# Fitting a minibinder to a mixed surface on dihydroneopterin aldolase

A surface that mixes greasy side chains with charged ones poses a chemical problem. Covering the hydrocarbon is favorable, but stripping water from a nearby charge is costly unless the binder supplies a partner. This largely helical site on dihydroneopterin aldolase from Alphaproteobacteria presented that mixture to a 63-residue minibinder. All structures and binding effects described here were computed, not measured.

Target sequence: MADTQTISLSDIPVRLALGVPEAERARLQDVLVSLSLTVEAPPSPTRDDLAQTIDYDAIIHFLHDGLPAEGPIQLIETVADRIAAFVLSLSARIEAVEVRVKKPSVLAAPAMVSVSLTRHADPARRRQGLSIAEGGR

Starting binder: MRIMNELLRRYAIERAKELPAENLKKFIKYIEKYFGGQNTEEFKKMMRYLKRLLKKKEKEEAQ

In silico complex, binder last:
Amino acid sequence: MADTQTISLSDIPVRLALGVPEAERARLQDVLVSLSLTVEAPPSPTRDDLAQTIDYDAIIHFLHDGLPAEGPIQLIETVADRIAAFVLSLSARIEAVEVRVKKPSVLAAPAMVSVSLTRHADPARRRQGLSIAEGGR
Amino acid sequence: MRIMNELLRRYAIERAKELPAENLKKFIKYIEKYFGGQNTEEFKKMMRYLKRLLKKKEKEEAQ
Repeated sequence: MADTQTISLSDIPVRLALGVPEAERARLQDVLVSLSLTVEAPPSPTRDDLAQTIDYDAIIHFLHDGLPAEGPIQLIETVADRIAAFVLSLSARIEAVEVRVKKPSVLAAPAMVSVSLTRHADPARRRQGLSIAEGGR
Repeated sequence: MRIMNELLRRYAIERAKELPAENLKKFIKYIEKYFGGQNTEEFKKMMRYLKRLLKKKEKEEAQ
């Protein structure tokens, strides 16, 4: 069992056309996105090497520009799934991601709606991606 | 400048296939904004594919 790091990004505001009713989807809504990434830990002692880090800025830009460009979404579960798919594609070193999406309550609803999704990298796809990344970088 | 590795290029292609033309156009602009500036053959090939896919979708949706 290999050592892992958990890297978290918390409560990122994201504006999305989201909801099952068409009228709800016609307007942008604010959601909060939190991520926990499980990444294979580097050998100890850890080198202070930028080439070994995950590009967190790419995640932020996806949430703010990339995901909204994909168009309206009905289900909060779909939001979480698309974020997980992007994050797992970002680096073969990412073994898993937990995505939490929280939709702030509307005036008529007293509670927030939230989903938490954990996706693991496909071992076959991750192994293939690691081989390609080492050879292509 | 951000490097778009093989896994991320695969993601972009597969996602693009599912998008209507309007959204694919916006998605291509996002890719160009945040990953454009690479001159790798792999990135250029992907961008050519995405633009051809957009033209195909535009024709199909205009009917």

In the starting model, the binder's first helix placed L8 and Y11 against target F86 and S89, while its second laid Y30 across target F62, D65 and G66. Side chains from both helices and the connecting loop gathered around target E70. Each variant was built from, and compared with, the best design so far, called the incumbent.

## The second helix and the surroundings of target E70

Y30→M, in the binder's second helix, was predicted to be very harmful. The tyrosine had covered target F62, D65 and G66, and with methionine the binder could not be placed reliably. Glycine leaves a helix surface exposed, which a broad ring may cover better than a flexible chain.

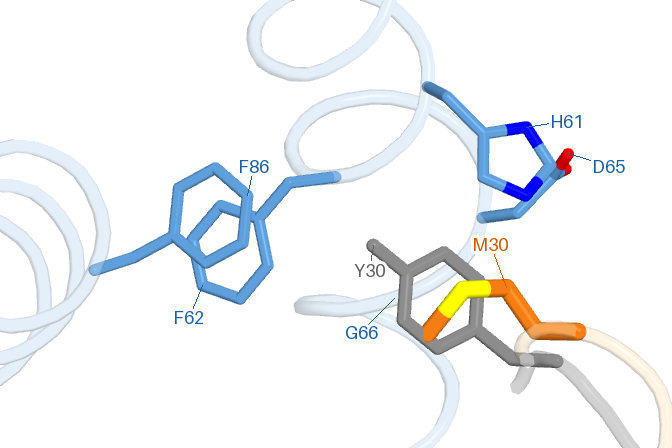
Binder Y30→M near target F62, D65 and G66, with the old side chain gray, the new one orange and target residues blue. Throughout, dashed lines are the polar contacts of just the one model drawn; the text follows the consensus of the predictions, so the two can differ.

With N23→F, earlier in the same helix, predicted binding was far weaker. The small, polar asparagine had rested against target E70. No dependable arrangement emerged for the variant, but a bulky ring plausibly crowded that carboxylate without offering a hydrogen bond.

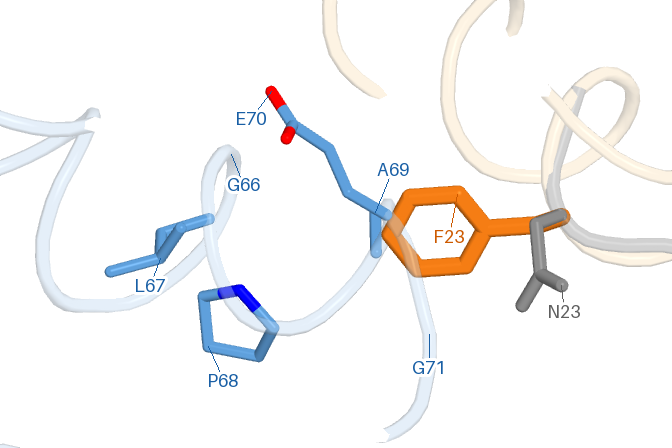
Binder N23→F, laid onto the incumbent's pose near target A69, E70 and G71.

Combining R15→W in the first helix with L19→E in the connecting loop was predicted to impair binding severely. Binder R15 had formed a salt bridge with target E70, which L19 also touched. Removing a positive charge and adding a negative one probably made this region repulsive, although the variant's position was uncertain and neither replacement could be blamed alone. The starting design remained the incumbent.

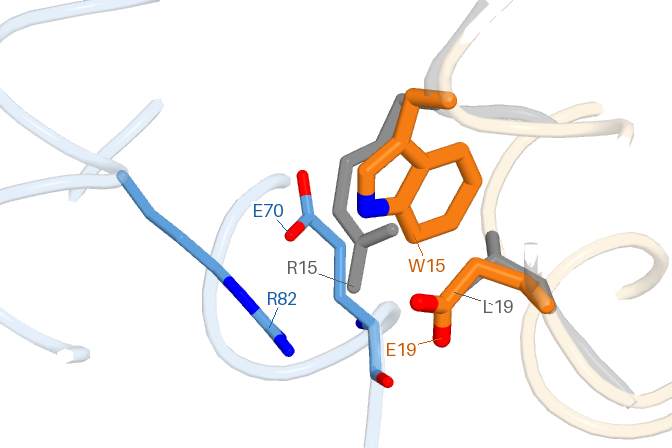
Binder R15→W and L19→E, overlaid on the incumbent's pose beside target E70 and R82.

## The binder's N-terminal end

The modelled interface improved with L7→G in the first helix and P20→K in the connecting loop. Binder L7 had leaned on target S89 and A92, whereas glycine only grazed S89. Position 20 made no lasting target contact before or after. Elsewhere, binder L8 gained contact with target L90, and binder N23 with target G71, suggesting that the binder had settled differently. Their separate effects were unknown, and both replacements were carried forward.

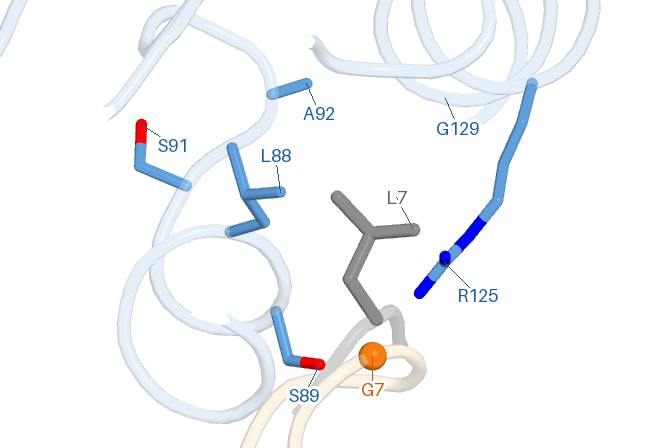
Binder L7→G near target S89, S91 and A92.

R2→K in the N-terminal loop, together with L8→F in the first helix, was predicted to be harmful. Lysine kept the charge but lost arginine's salt bridge to target D55 and its contact with A58. Leucine had nestled against target F86, S89 and L90, while the more rigid phenylalanine reached only F86. A new hydrogen bond from binder N5 to the backbone of target S89 apparently did not compensate.

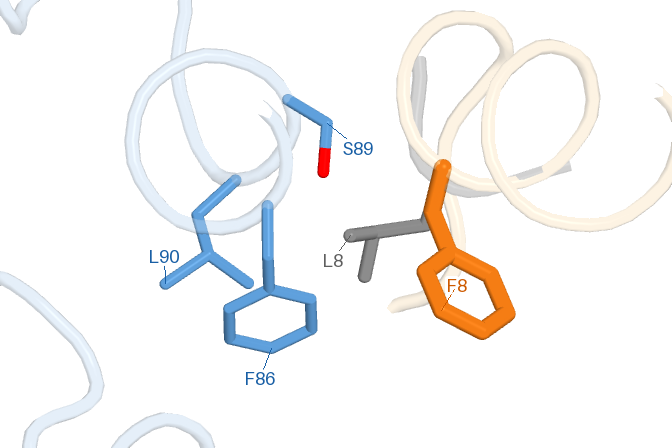
Binder L8→F beside target F86, S89 and L90.

Pairing R2→Y with F27→I in the second helix made predicted binding much weaker. Tyrosine could not reproduce the salt bridge to target D55, and isoleucine removed a ring that had lain against target E70. Either loss might have mattered, but the modelled complex was too uncertain to say.

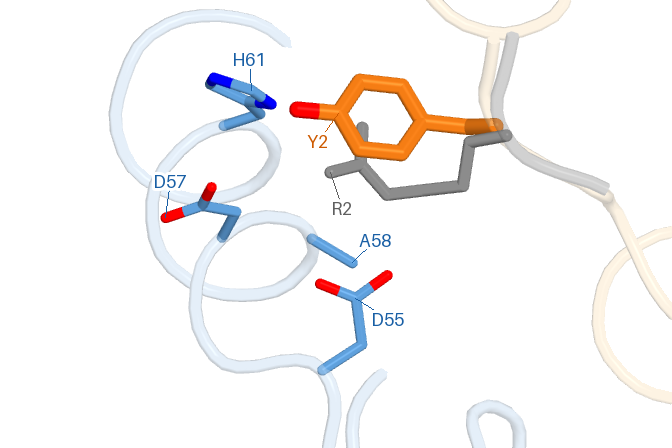
Binder R2→Y, superimposed on the incumbent's pose near target D55, D57 and A58.

When the first helix received L8→V and R15→P, the modelled interface deteriorated sharply, leaving no trustworthy placement. Valine has less reach than the leucine that had touched target F86, S89 and L90. Proline removed the charge that had paired with target E70 and may also have distorted the helix.

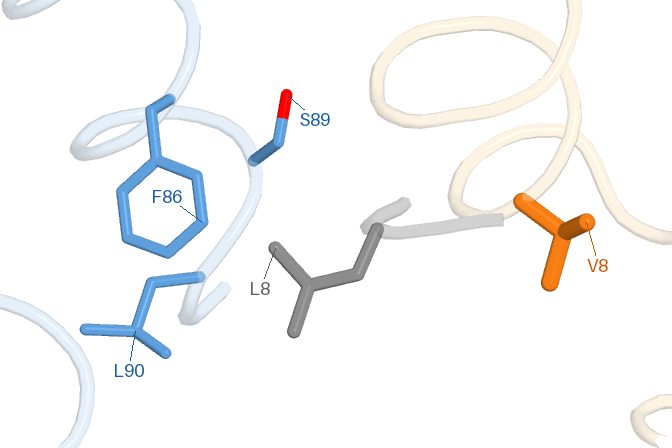
Binder L8→V, laid onto the incumbent's pose beside target F86, S89 and L90.

## The connecting loop and the face of the second helix

L19→I, in the binder's loop, was predicted to be helpful and joined the incumbent. Both isomers lay against target E70, but binder Y11 now also pressed against that glutamate. Branching closer to the backbone may have adjusted the loop's fit while preserving its nonpolar character.

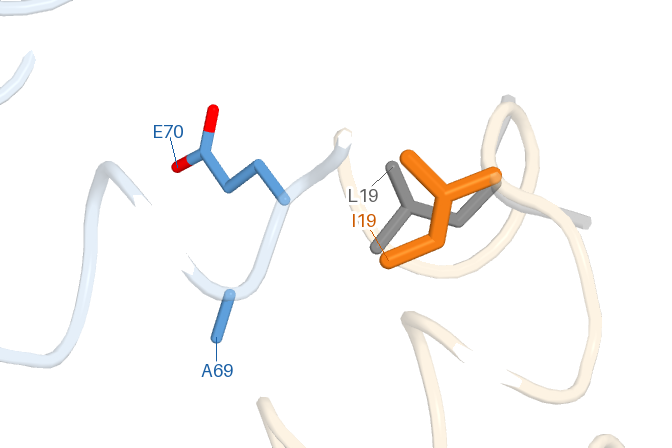
Binder L19→I near target A69 and E70.

K26→R in the second helix left predicted binding about the same, so lysine stayed. Either side chain rested on target A69. An alanine methyl group can meet the hydrocarbon stem of both, and presumably had little use for arginine's extra hydrogen-bond donors.

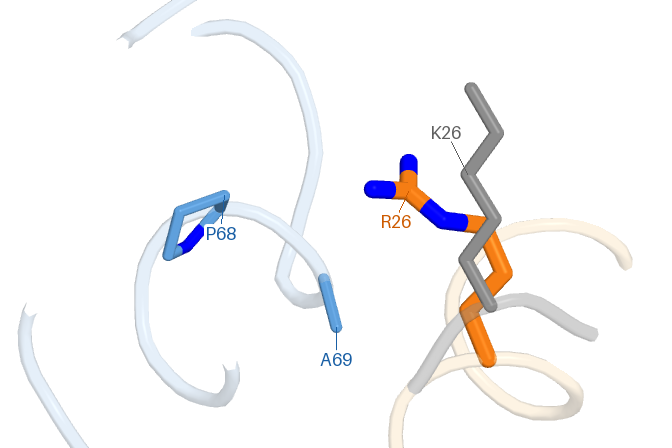
Binder K26→R beside target P68 and A69.

Back in the loop, I19→H was predicted to impair binding greatly. Histidine still touched target E70, but binder Y11 lost its packing there and gained a hydrogen bond to the backbone of target R82. A polar, rigid ring seemed a poor substitute for an aliphatic chain, perhaps because it disturbed its neighbors.

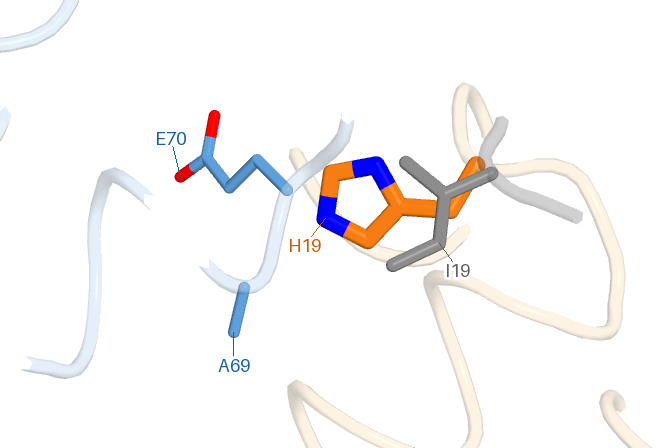
Binder I19→H near target A69 and E70.

Y34→I, farther along the second helix, was predicted to be harmless but brought no gain and was not kept. Tyrosine had contacted target H61 and D65, hydrogen-bonding to the latter, while isoleucine retained only H61. That bond apparently added little, as often happens where water can take over.

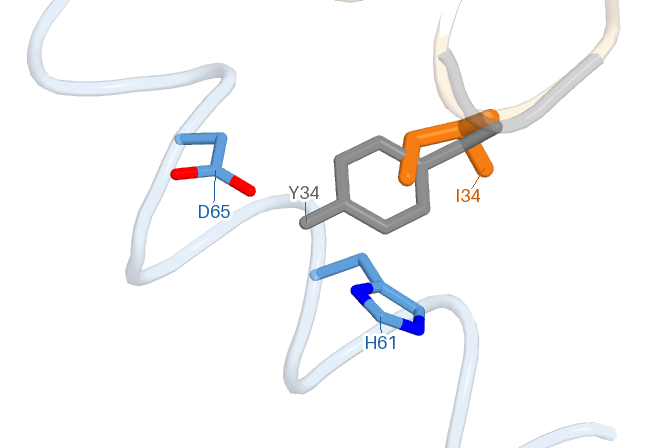
Binder Y34→I beside target H61 and D65.

One helical turn back, Y30→L made the modelled interface deteriorate badly. Leucine kept contact with target D65 but lost F62 and G66. Binder K26 and F27 also came away from target A69, and F27 from target E70. Together with the methionine result, this suggested that hydrophobicity alone was insufficient and that tyrosine's shape helped seat the helix.

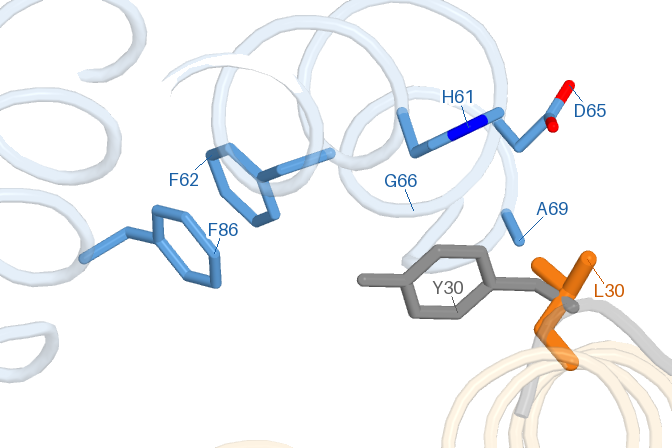
Binder Y30→L near target F62, D65, G66 and A69.

Predicted binding was stronger with I19→M in the loop plus F35→Y in the second helix, and both entered the incumbent. Methionine maintained the contact with target E70. Tyrosine brushed target A58 and F86, where phenylalanine had made no consistent contact. A more adaptable loop side chain or a slightly longer aromatic one could have helped, but these small contact changes did not settle which.

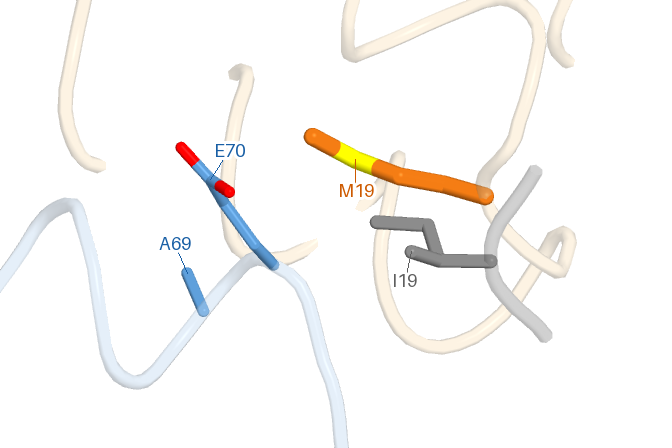
Binder I19→M beside target A69 and E70.

M19→E on its own was predicted to be very harmful. Where methionine had rested against target E70, glutamate only skimmed E70 and R82. Repulsion between carboxylates was a likely cause, apparently outweighing a new hydrogen bond from binder Y34 to target H61.

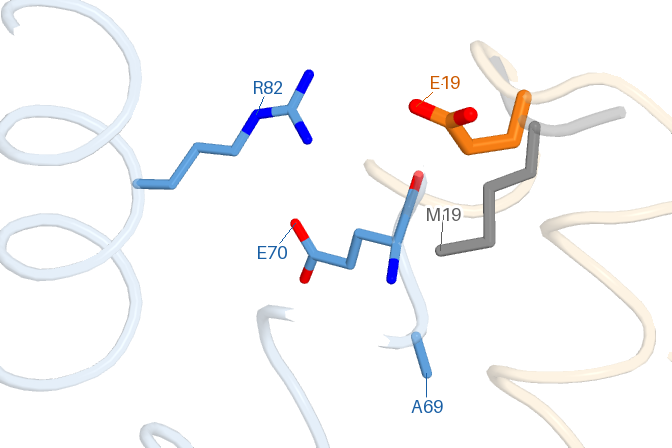
Binder M19→E near target E70 and R82.

## Along the target helix bearing R82 and F86

N5→F in the N-terminal loop and R15→E in the first helix together gave far weaker predicted binding. Asparagine had hydrogen-bonded to the backbone of target L90, which a phenylalanine side chain cannot do. Arginine had paired with target E70 while sitting near the like charge of target R82. Reversing its charge might have suited R82, but probably opposed E70. With no reliable complex to inspect, the two effects could not be separated.

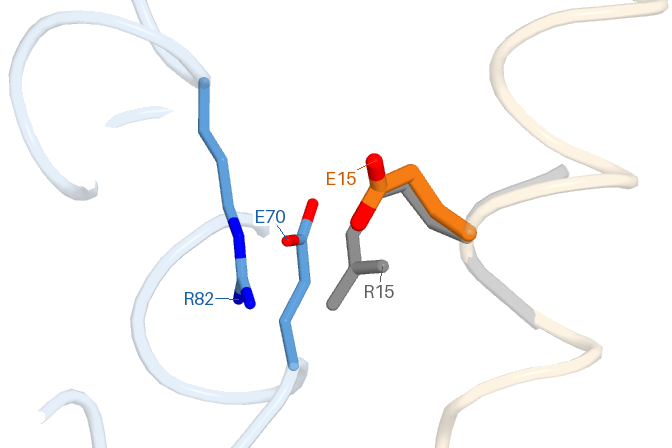
Binder R15→E, overlaid on the incumbent's pose near target E70 and R82.

The modelled interface deteriorated when L8→F was paired with K26→H in the second helix. Histidine preserved the contact with target A69, whereas phenylalanine again held target F86 and gave up S89 and L90. The repeated pattern cast suspicion on the ring at binder position 8, though it was never tested alone.

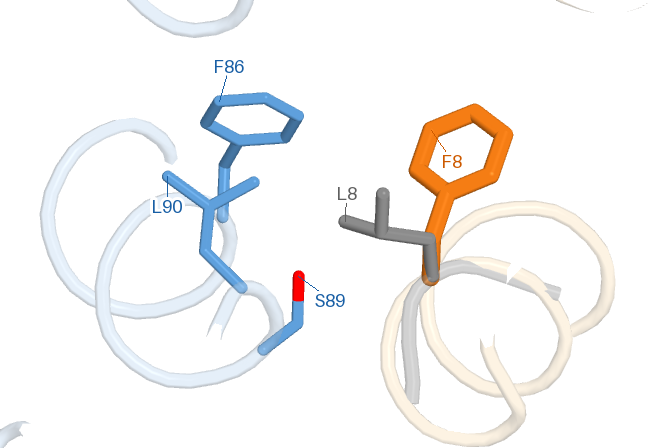
Binder L8→F near target F86, S89 and L90.

Y35→H, in the second helix, was predicted to impair binding. The light contacts with target A58 and F86 disappeared, as did the salt bridge from binder K33 to target D65, although binder R2 gained one with target D57. Even this marginal position seemed to influence how the helix sat.

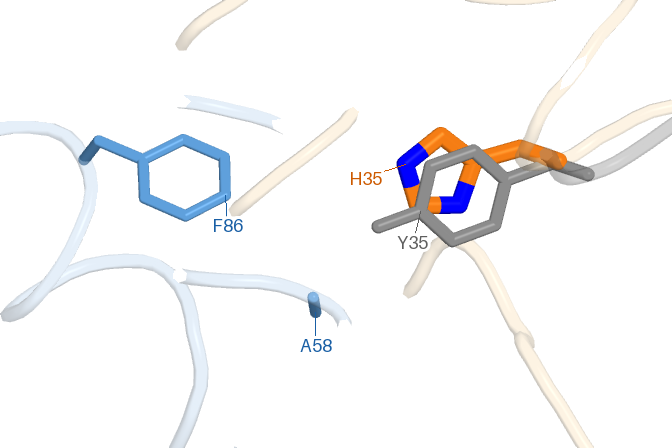
Binder Y35→H beside target A58 and F86.

Predicted binding was essentially unchanged by Y11→F in the first helix, and tyrosine was retained. Removing the hydroxyl cost the hydrogen bond to target E70, but the ring still met target F62, A85 and F86, and now S89 too. Binder N23 traded its contact with target G71 for a hydrogen bond to the backbone of target A69. The ring's packing probably mattered more than its hydroxyl.

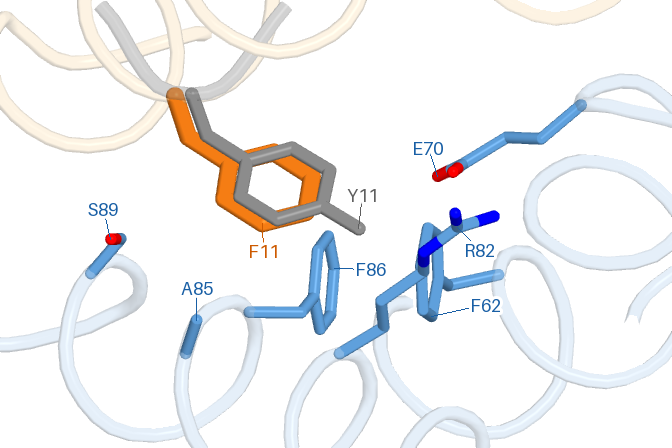
Binder Y11→F among target F62, E70, A85, F86 and S89.

## The whole interface

The best design carried L7→G, L19→M, P20→K and F35→Y. Its interface was modelled with confidence, and its predicted binding was far stronger than that of the starting design.

Final binder: MRIMNEGLRRYAIERAKEMKAENLKKFIKYIEKYYGGQNTEEFKKMMRYLKRLLKKKEKEEAQ

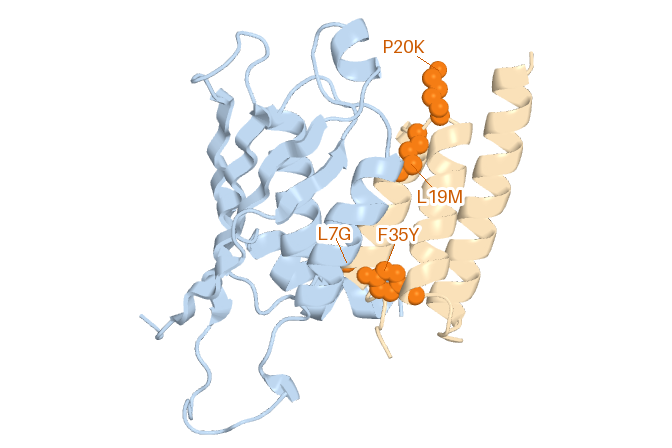
The final complex, with the target pale blue, the binder pale orange and side chains that differ from the start shown as orange spheres.

The predictions favored aromatic rings at the center of the interface: tyrosine at binder position 30 over target F62 and G66, and tyrosine or phenylalanine at position 11 against target F62, A85 and F86. Beside them, leucine at position 8 spanned target F86, S89 and L90.

Around target E70, they favored a nonpolar isoleucine or methionine at binder position 19 and the small, polar N23 over a bulky ring. Keeping binder R15 and F27 there also looked preferable, as did R2 for target D55 and N5 for the backbone of target L90, although that evidence, like that for L8, came only from paired replacements. At the edges, binder position 26 accepted arginine and 34 accepted isoleucine, while 35 preferred tyrosine to histidine.

The models argued against aliphatic substitutes for binder Y30, histidine at position 19 and, probably, a ring at position 8. They also disfavored every variant that put a new negative charge beside target E70.